# Shaping a minibinder for a Streptobacillus PRD domain-containing protein

Target, from a Streptobacillus PRD domain-containing protein: MENLKMRVDILKQAGVIDENISSNVLKVIDMFKDKYNISLNEENGSMLVTHLTMMLKRMRDGESINPLESEELEELKTFTVYENAKDIYSKIEESINQKIDENEHGFMMTHLVTLLGGN

Starting minibinder, 67 residues: MTDEEYKFIRRIIKRDFRKEAKEIAKSMIKNNDKDPAKVWSILKALFGGNPEYDQLIKEVLEEIEND

This is the structural model for those sequences.
Amino acid sequence: MENLKMRVDILKQAGVIDENISSNVLKVIDMFKDKYNISLNEENGSMLVTHLTMMLKRMRDGESINPLESEELEELKTFTVYENAKDIYSKIEESINQKIDENEHGFMMTHLVTLLGGN
Amino acid sequence: MTDEEYKFIRRIIKRDFRKEAKEIAKSMIKNNDKDPAKVWSILKALFGGNPEYDQLIKEVLEEIEND
Repeated sequence: MENLKMRVDILKQAGVIDENISSNVLKVIDMFKDKYNISLNEENGSMLVTHLTMMLKRMRDGESINPLESEELEELKTFTVYENAKDIYSKIEESINQKIDENEHGFMMTHLVTLLGGN
Repeated sequence: MTDEEYKFIRRIIKRDFRKEAKEIAKSMIKNNDKDPAKVWSILKALFGGNPEYDQLIKEVLEEIEND
């Protein structure tokens, strides 16, 4: 938690994100602990938190990415934890009070499946 | 996860990391911070600690310098 908070602050101080994005990322980190008893740290959460942070920046700026290829998404859906990752995805949207852009969906699900598969 | 599932995930995560590192570096340069050593330091603070990511950071910085 503390190291991930510092990483979000580094991006804010570098001018990459603003306070609103920083606050929303921290809410999501707290949600993982509060709702799922998952303590995000550098080993399990650095890449997830980085993508989440930059995703929020892109959504603020009206930018989009090329989505995860449909074949890759279909393969991801075969993972045992995929349905649990879908639940968390919805809780992330609740925590940030906005819908995640459709083009971000596959990469966010990949990060969530990675986190859950490591438990 | 199976070894094949892990390999699948790692390929996607590495691709995603490369894209995000480039976007972070470009944002810093746009904010008039064109010092490669500072960009390296920030990326290292964010992604360093795993030798695999150190190599990817070097590749990202080389690409940005050549742009």

The site is largely helical. The binder's first helix runs from a nonpolar patch around target F79 and F107, past target H51 and H111, to target M54, K57 and R58. Its second helix lies against target R7, I10 and L11, and its third reaches target M47.

All structures and outcomes here come from computation, not experiment. Each variant is built on the current lead, initially the starting design, and compared with it. Residues belong to the binder unless marked as the target's.

## 1. I9->L + E20->D + F47->E

The predicted effect is positive, and this variant becomes the current lead. In the first helix, L9 adds target V113 to its contacts with target F79 and T114, while D20 keeps the salt bridge to target R58 but loses the hydrogen bond to target H51. In the second, E47 gives up most of the former ring's packing on target M47 and T50. Leucine may fit its patch better, but no mutation can be credited separately.

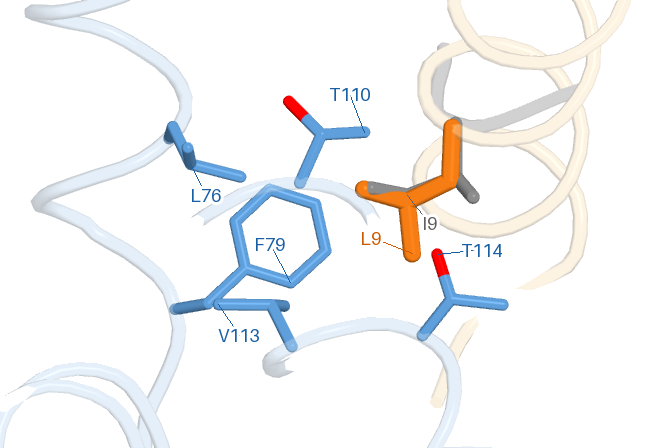
I9->L, with the old side chain gray, the new one orange, and target residues including F79, V113 and T114 blue. These views use one predicted model apiece and draw its polar contacts as dashes; the text goes by what most predictions agree on, which may be fewer bonds.

## 2. F8->W + F17->N

This pair ranks lower. Both first-helix positions keep their partners: target E72, E75, L76 and F79 for W8, and target M47 for N17. The contacts leave the decline unexplained, though a bulkier ring or a polar amide beside methionine could be costly.

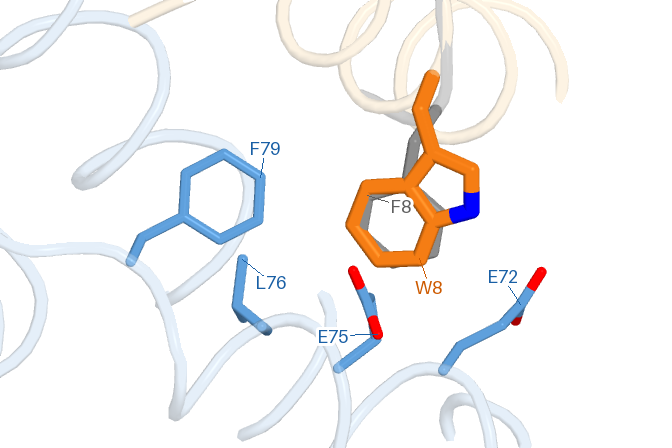
F8->W beside target E72, E75, L76 and F79.

## 3. I13->A

The ranking is essentially unchanged, and I13 stays. Isoleucine rests against target M47, H111 and T114, whereas alanine only grazes that histidine. The larger side chain apparently contributes less than its contacts suggest.

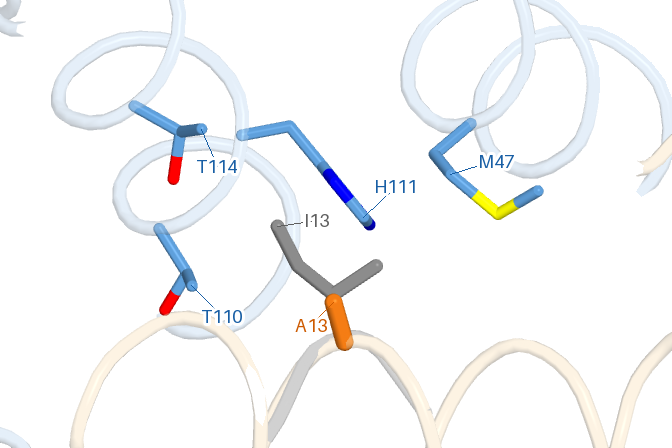
I13->A near target M47, T110, H111 and T114.

## 4. R11->K + A45->F + L46->M

The predicted effect is neutral, so the current lead stands. In the second helix, F45 spreads over target M6, R7 and I10, where alanine made little contact, and M46 reaches target T50. However, salt bridges disappear between position 11 and target E72, and between E23 and target K57. Gains and losses may cancel.

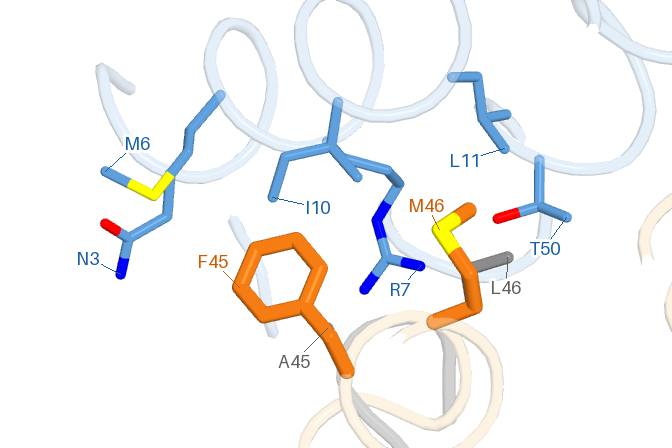
L46->M and A45->F with target residues including M6, R7, I10 and T50.

## 5. D16->E + F17->M

The calculation disfavors this variant. E16 preserves the hydrogen bonds to target H51 and H111, and M17 still meets target M47. Elsewhere, K19 leaves target I65 and M28 leaves target A14. More flexible side chains may hold the same contacts at greater cost.

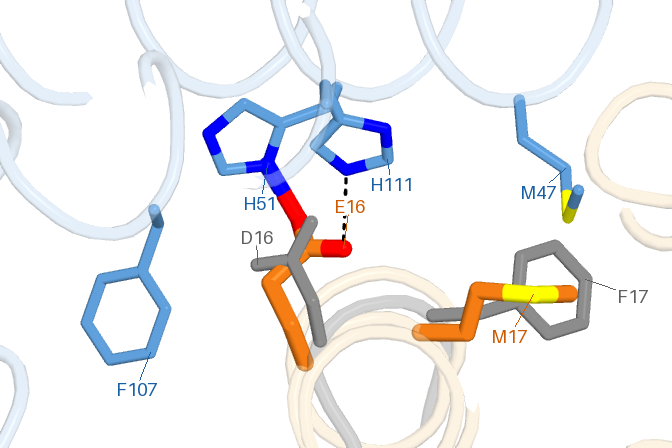
D16->E and F17->M among target M47, H51, F107 and H111.

## 6. L46->M

Alone, this mutation is expected to help, and it is carried forward. Methionine retains leucine's packing on target R7 and L11 and extends to target T50, while its backbone hydrogen bond moves from target R7 to target T50. The unbranched chain seems to offer useful reach, a benefit presumably offset by its companions in variant 4.

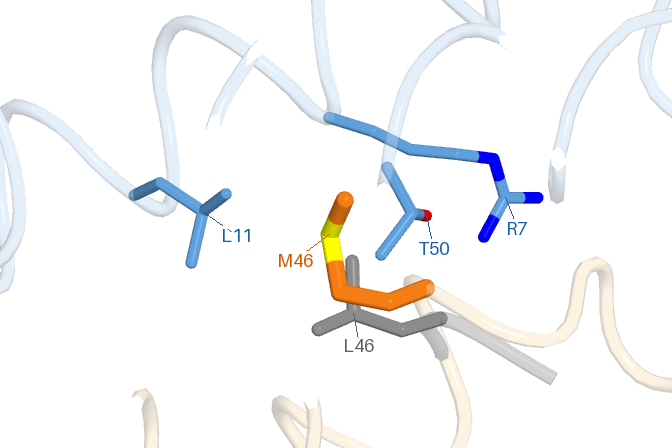
L46->M beside target R7, L11 and T50.

## 7. E23->L + S27->T

The pair ranks higher, and both mutations join the current lead. Late in the first helix, E23 forms salt bridges with target K57 and R58 but sits near the negative charge of target E63. Leucine gives up those bridges, removes the likely repulsion and lies against target M54, K57 and R58, whose long side chains offer nonpolar surface. T27 keeps target V16 and adds target K57. Either mutation could supply the gain.

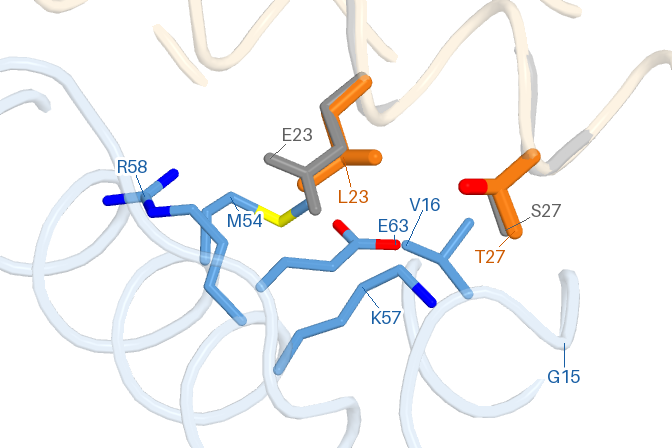
E23->L and S27->T with target residues including V16, M54, K57, R58 and E63.

## 8. R15->K + D16->S + F17->L

Together these are expected to hurt. K15 still pairs with target E72, and S16 still hydrogen-bonds to target H51 and H111. However, position 16 stops packing against target H51 and F107, and position 17 loses target M47 and T50. Preserving polar links seems insufficient when the surrounding packing thins.

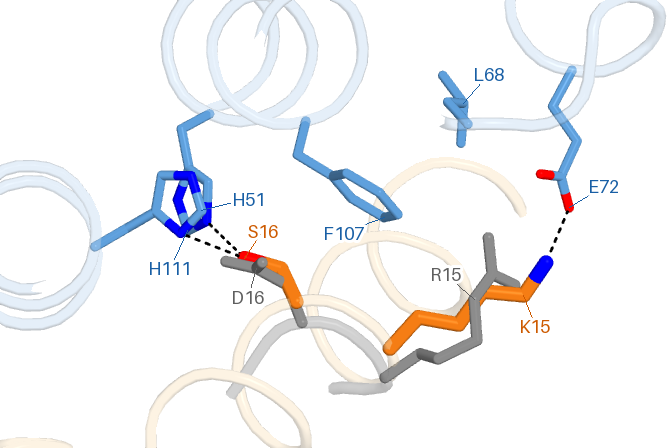
D16->S and R15->K near target H51, E72, F107 and H111.

## 9. N32->Q

The predicted effect is negative. Neither amide at this loop position has a lasting contact with the target. M46 loses its packing on target T50, but how the loop would cause that is unclear.

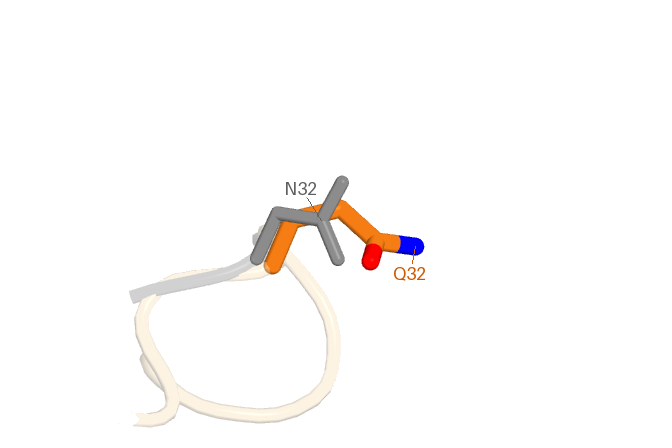
N32->Q, with no target residue near enough to draw.

## 10. P36->L + Y53->Q

This variant ranks far lower. Second-helix position 36 has no stable target partner before or after. In the third helix, glutamine loses tyrosine's contact with target M47; E47 also parts from that methionine, and M46 no longer packs against target T50. Losing the ring may loosen this region, although replacing proline could also disturb the fold.

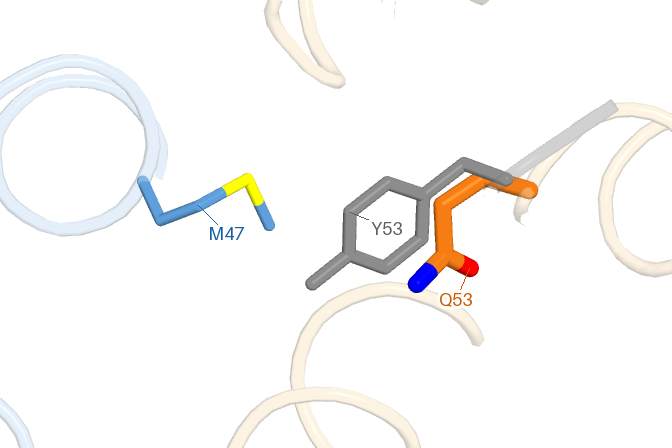
Y53->Q beside target M47.

## 11. D16->S + Y53->Q

The combination is disfavored by the calculation. S16 maintains the hydrogen bonds to target H51 and H111, but Q53 only brushes target M47. I13 also loses target M47 and T114, and F17 loses target T50, again suggesting looser central packing.

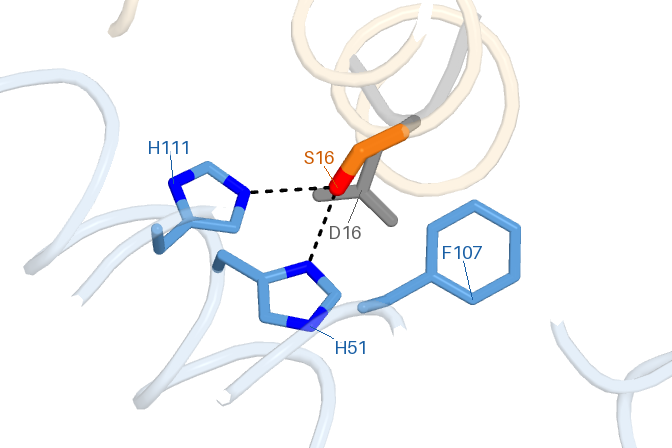
D16->S among target H51, F107 and H111.

## 12. L9->M + R15->N + N31->Y

The predicted effect is strongly negative. M9 adds target L76 and T110 to its neighbors, but N15 loses the salt bridge to target E72. Y31, at the end of the first helix, merely rests on target G15 instead of hydrogen-bonding to its backbone. The polar losses may outweigh the extra packing.

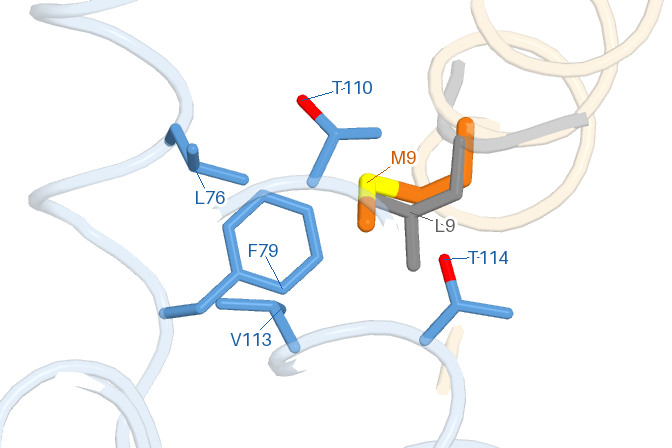
L9->M near target L76, F79, T110, V113 and T114.

## 13. R15->K

This mutation ranks about level with the current lead, which keeps R15. Lysine preserves the salt bridge to target E72, so either positive side chain appears adequate. The decline in variant 8 therefore probably comes from position 16, position 17 or both.

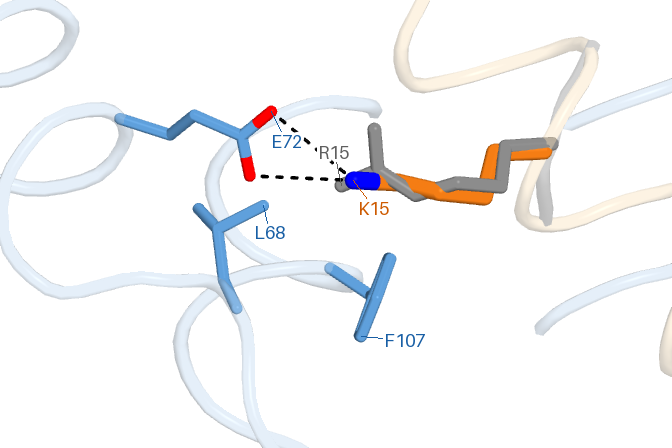
R15->K beside target L68, E72 and F107.

## 14. F8->K + A45->E + Y53->W

The calculation strongly disfavors this set. K8 trades broad packing across target E72, E75, L76 and F79 for a salt bridge to target E75. E45 keeps its backbone hydrogen bond to target R7 but loses packing there, while W53 still touches target M47. Removing the F8 ring is a plausible cause, though it is not tested alone.

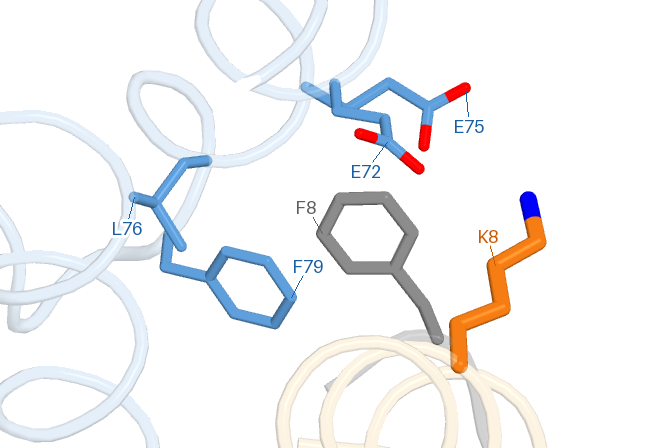
F8->K with target E72, E75, L76 and F79.

## 15. Y53->Q

By itself, this mutation is expected to hurt greatly. Glutamine scarcely reaches target M47, and packing is also lost between E47 and that methionine, and between M46 and target T50. Tyrosine may both cover the methionine and brace the second helix. Its loss could account for variant 10, though the contacts do not explain the milder decline in variant 11.

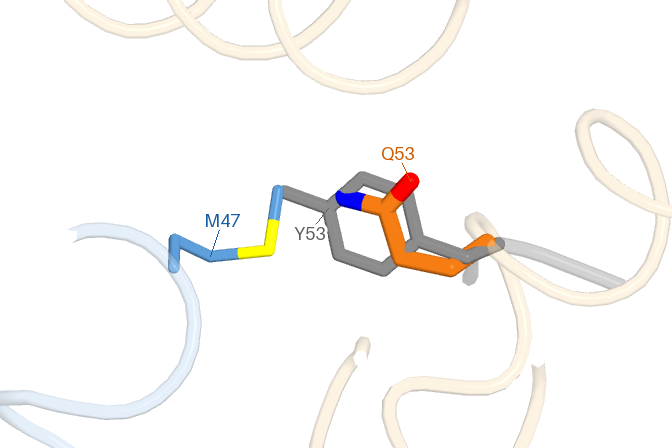
Y53->Q next to target M47.

## 16. E47->Q + Y53->A

This pair ranks far lower. A53 loses target M47, Q47 only skims target R7 and M47, and M46 again loses its packing on target T50. The pattern resembles variant 15, consistent with a supporting role for the tyrosine ring.

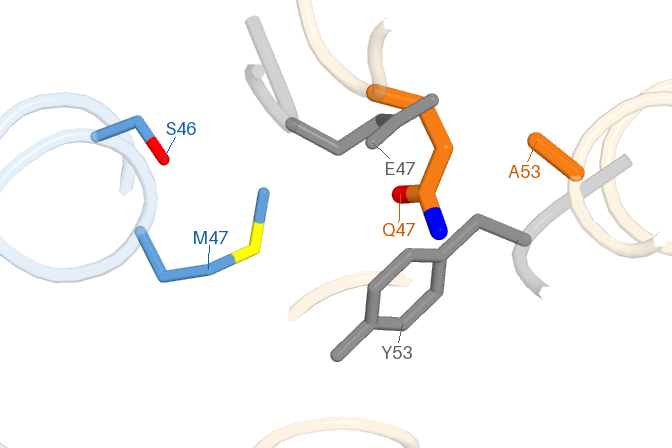
E47->Q and Y53->A near target S46 and M47.

## What this target wants from a binder

The best design overall is variant 7: MTDEEYKFLRRIIKRDFRKDAKLIAKTMIKNNDKDPAKVWSILKAMEGGNPEYDQLIKEVLEEIEND

It carries I9->L + E20->D + E23->L + S27->T + L46->M + F47->E, ranks far above the start, and has a confidently predicted interface.

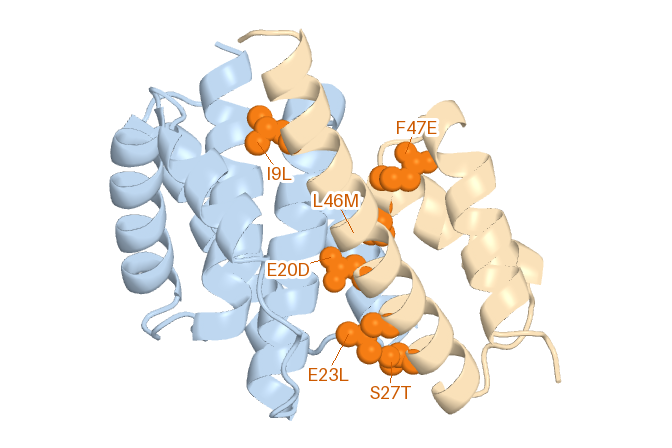
The final complex, with the target pale blue, the binder pale orange, and side chains that differ from the start as orange spheres.

The predictions favor a first helix that combines nonpolar packing with well-placed polar groups. F8, L9 and I12 cover the patch around target F79 and F107, D16 hydrogen-bonds to target H51 and H111, and F17 meets target M47 and T50. Arginine or lysine at position 15 complements target E72, as D20 does target R58. Uncharged L23 and T27 are favored together near target K57, and N31 engages the backbone of target G15. Most of these preferences rest on combined mutations or modelled contacts.

Single mutations give clearer support to methionine at 46, reaching target T50, and tyrosine at 53, against target M47. The calculation disfavors glutamine at 53 or 32, as well as every tested combination that replaces F8, D16 or F17, or removes the polar links at 15 and 31. Added contacts alone do not ensure better predicted binding.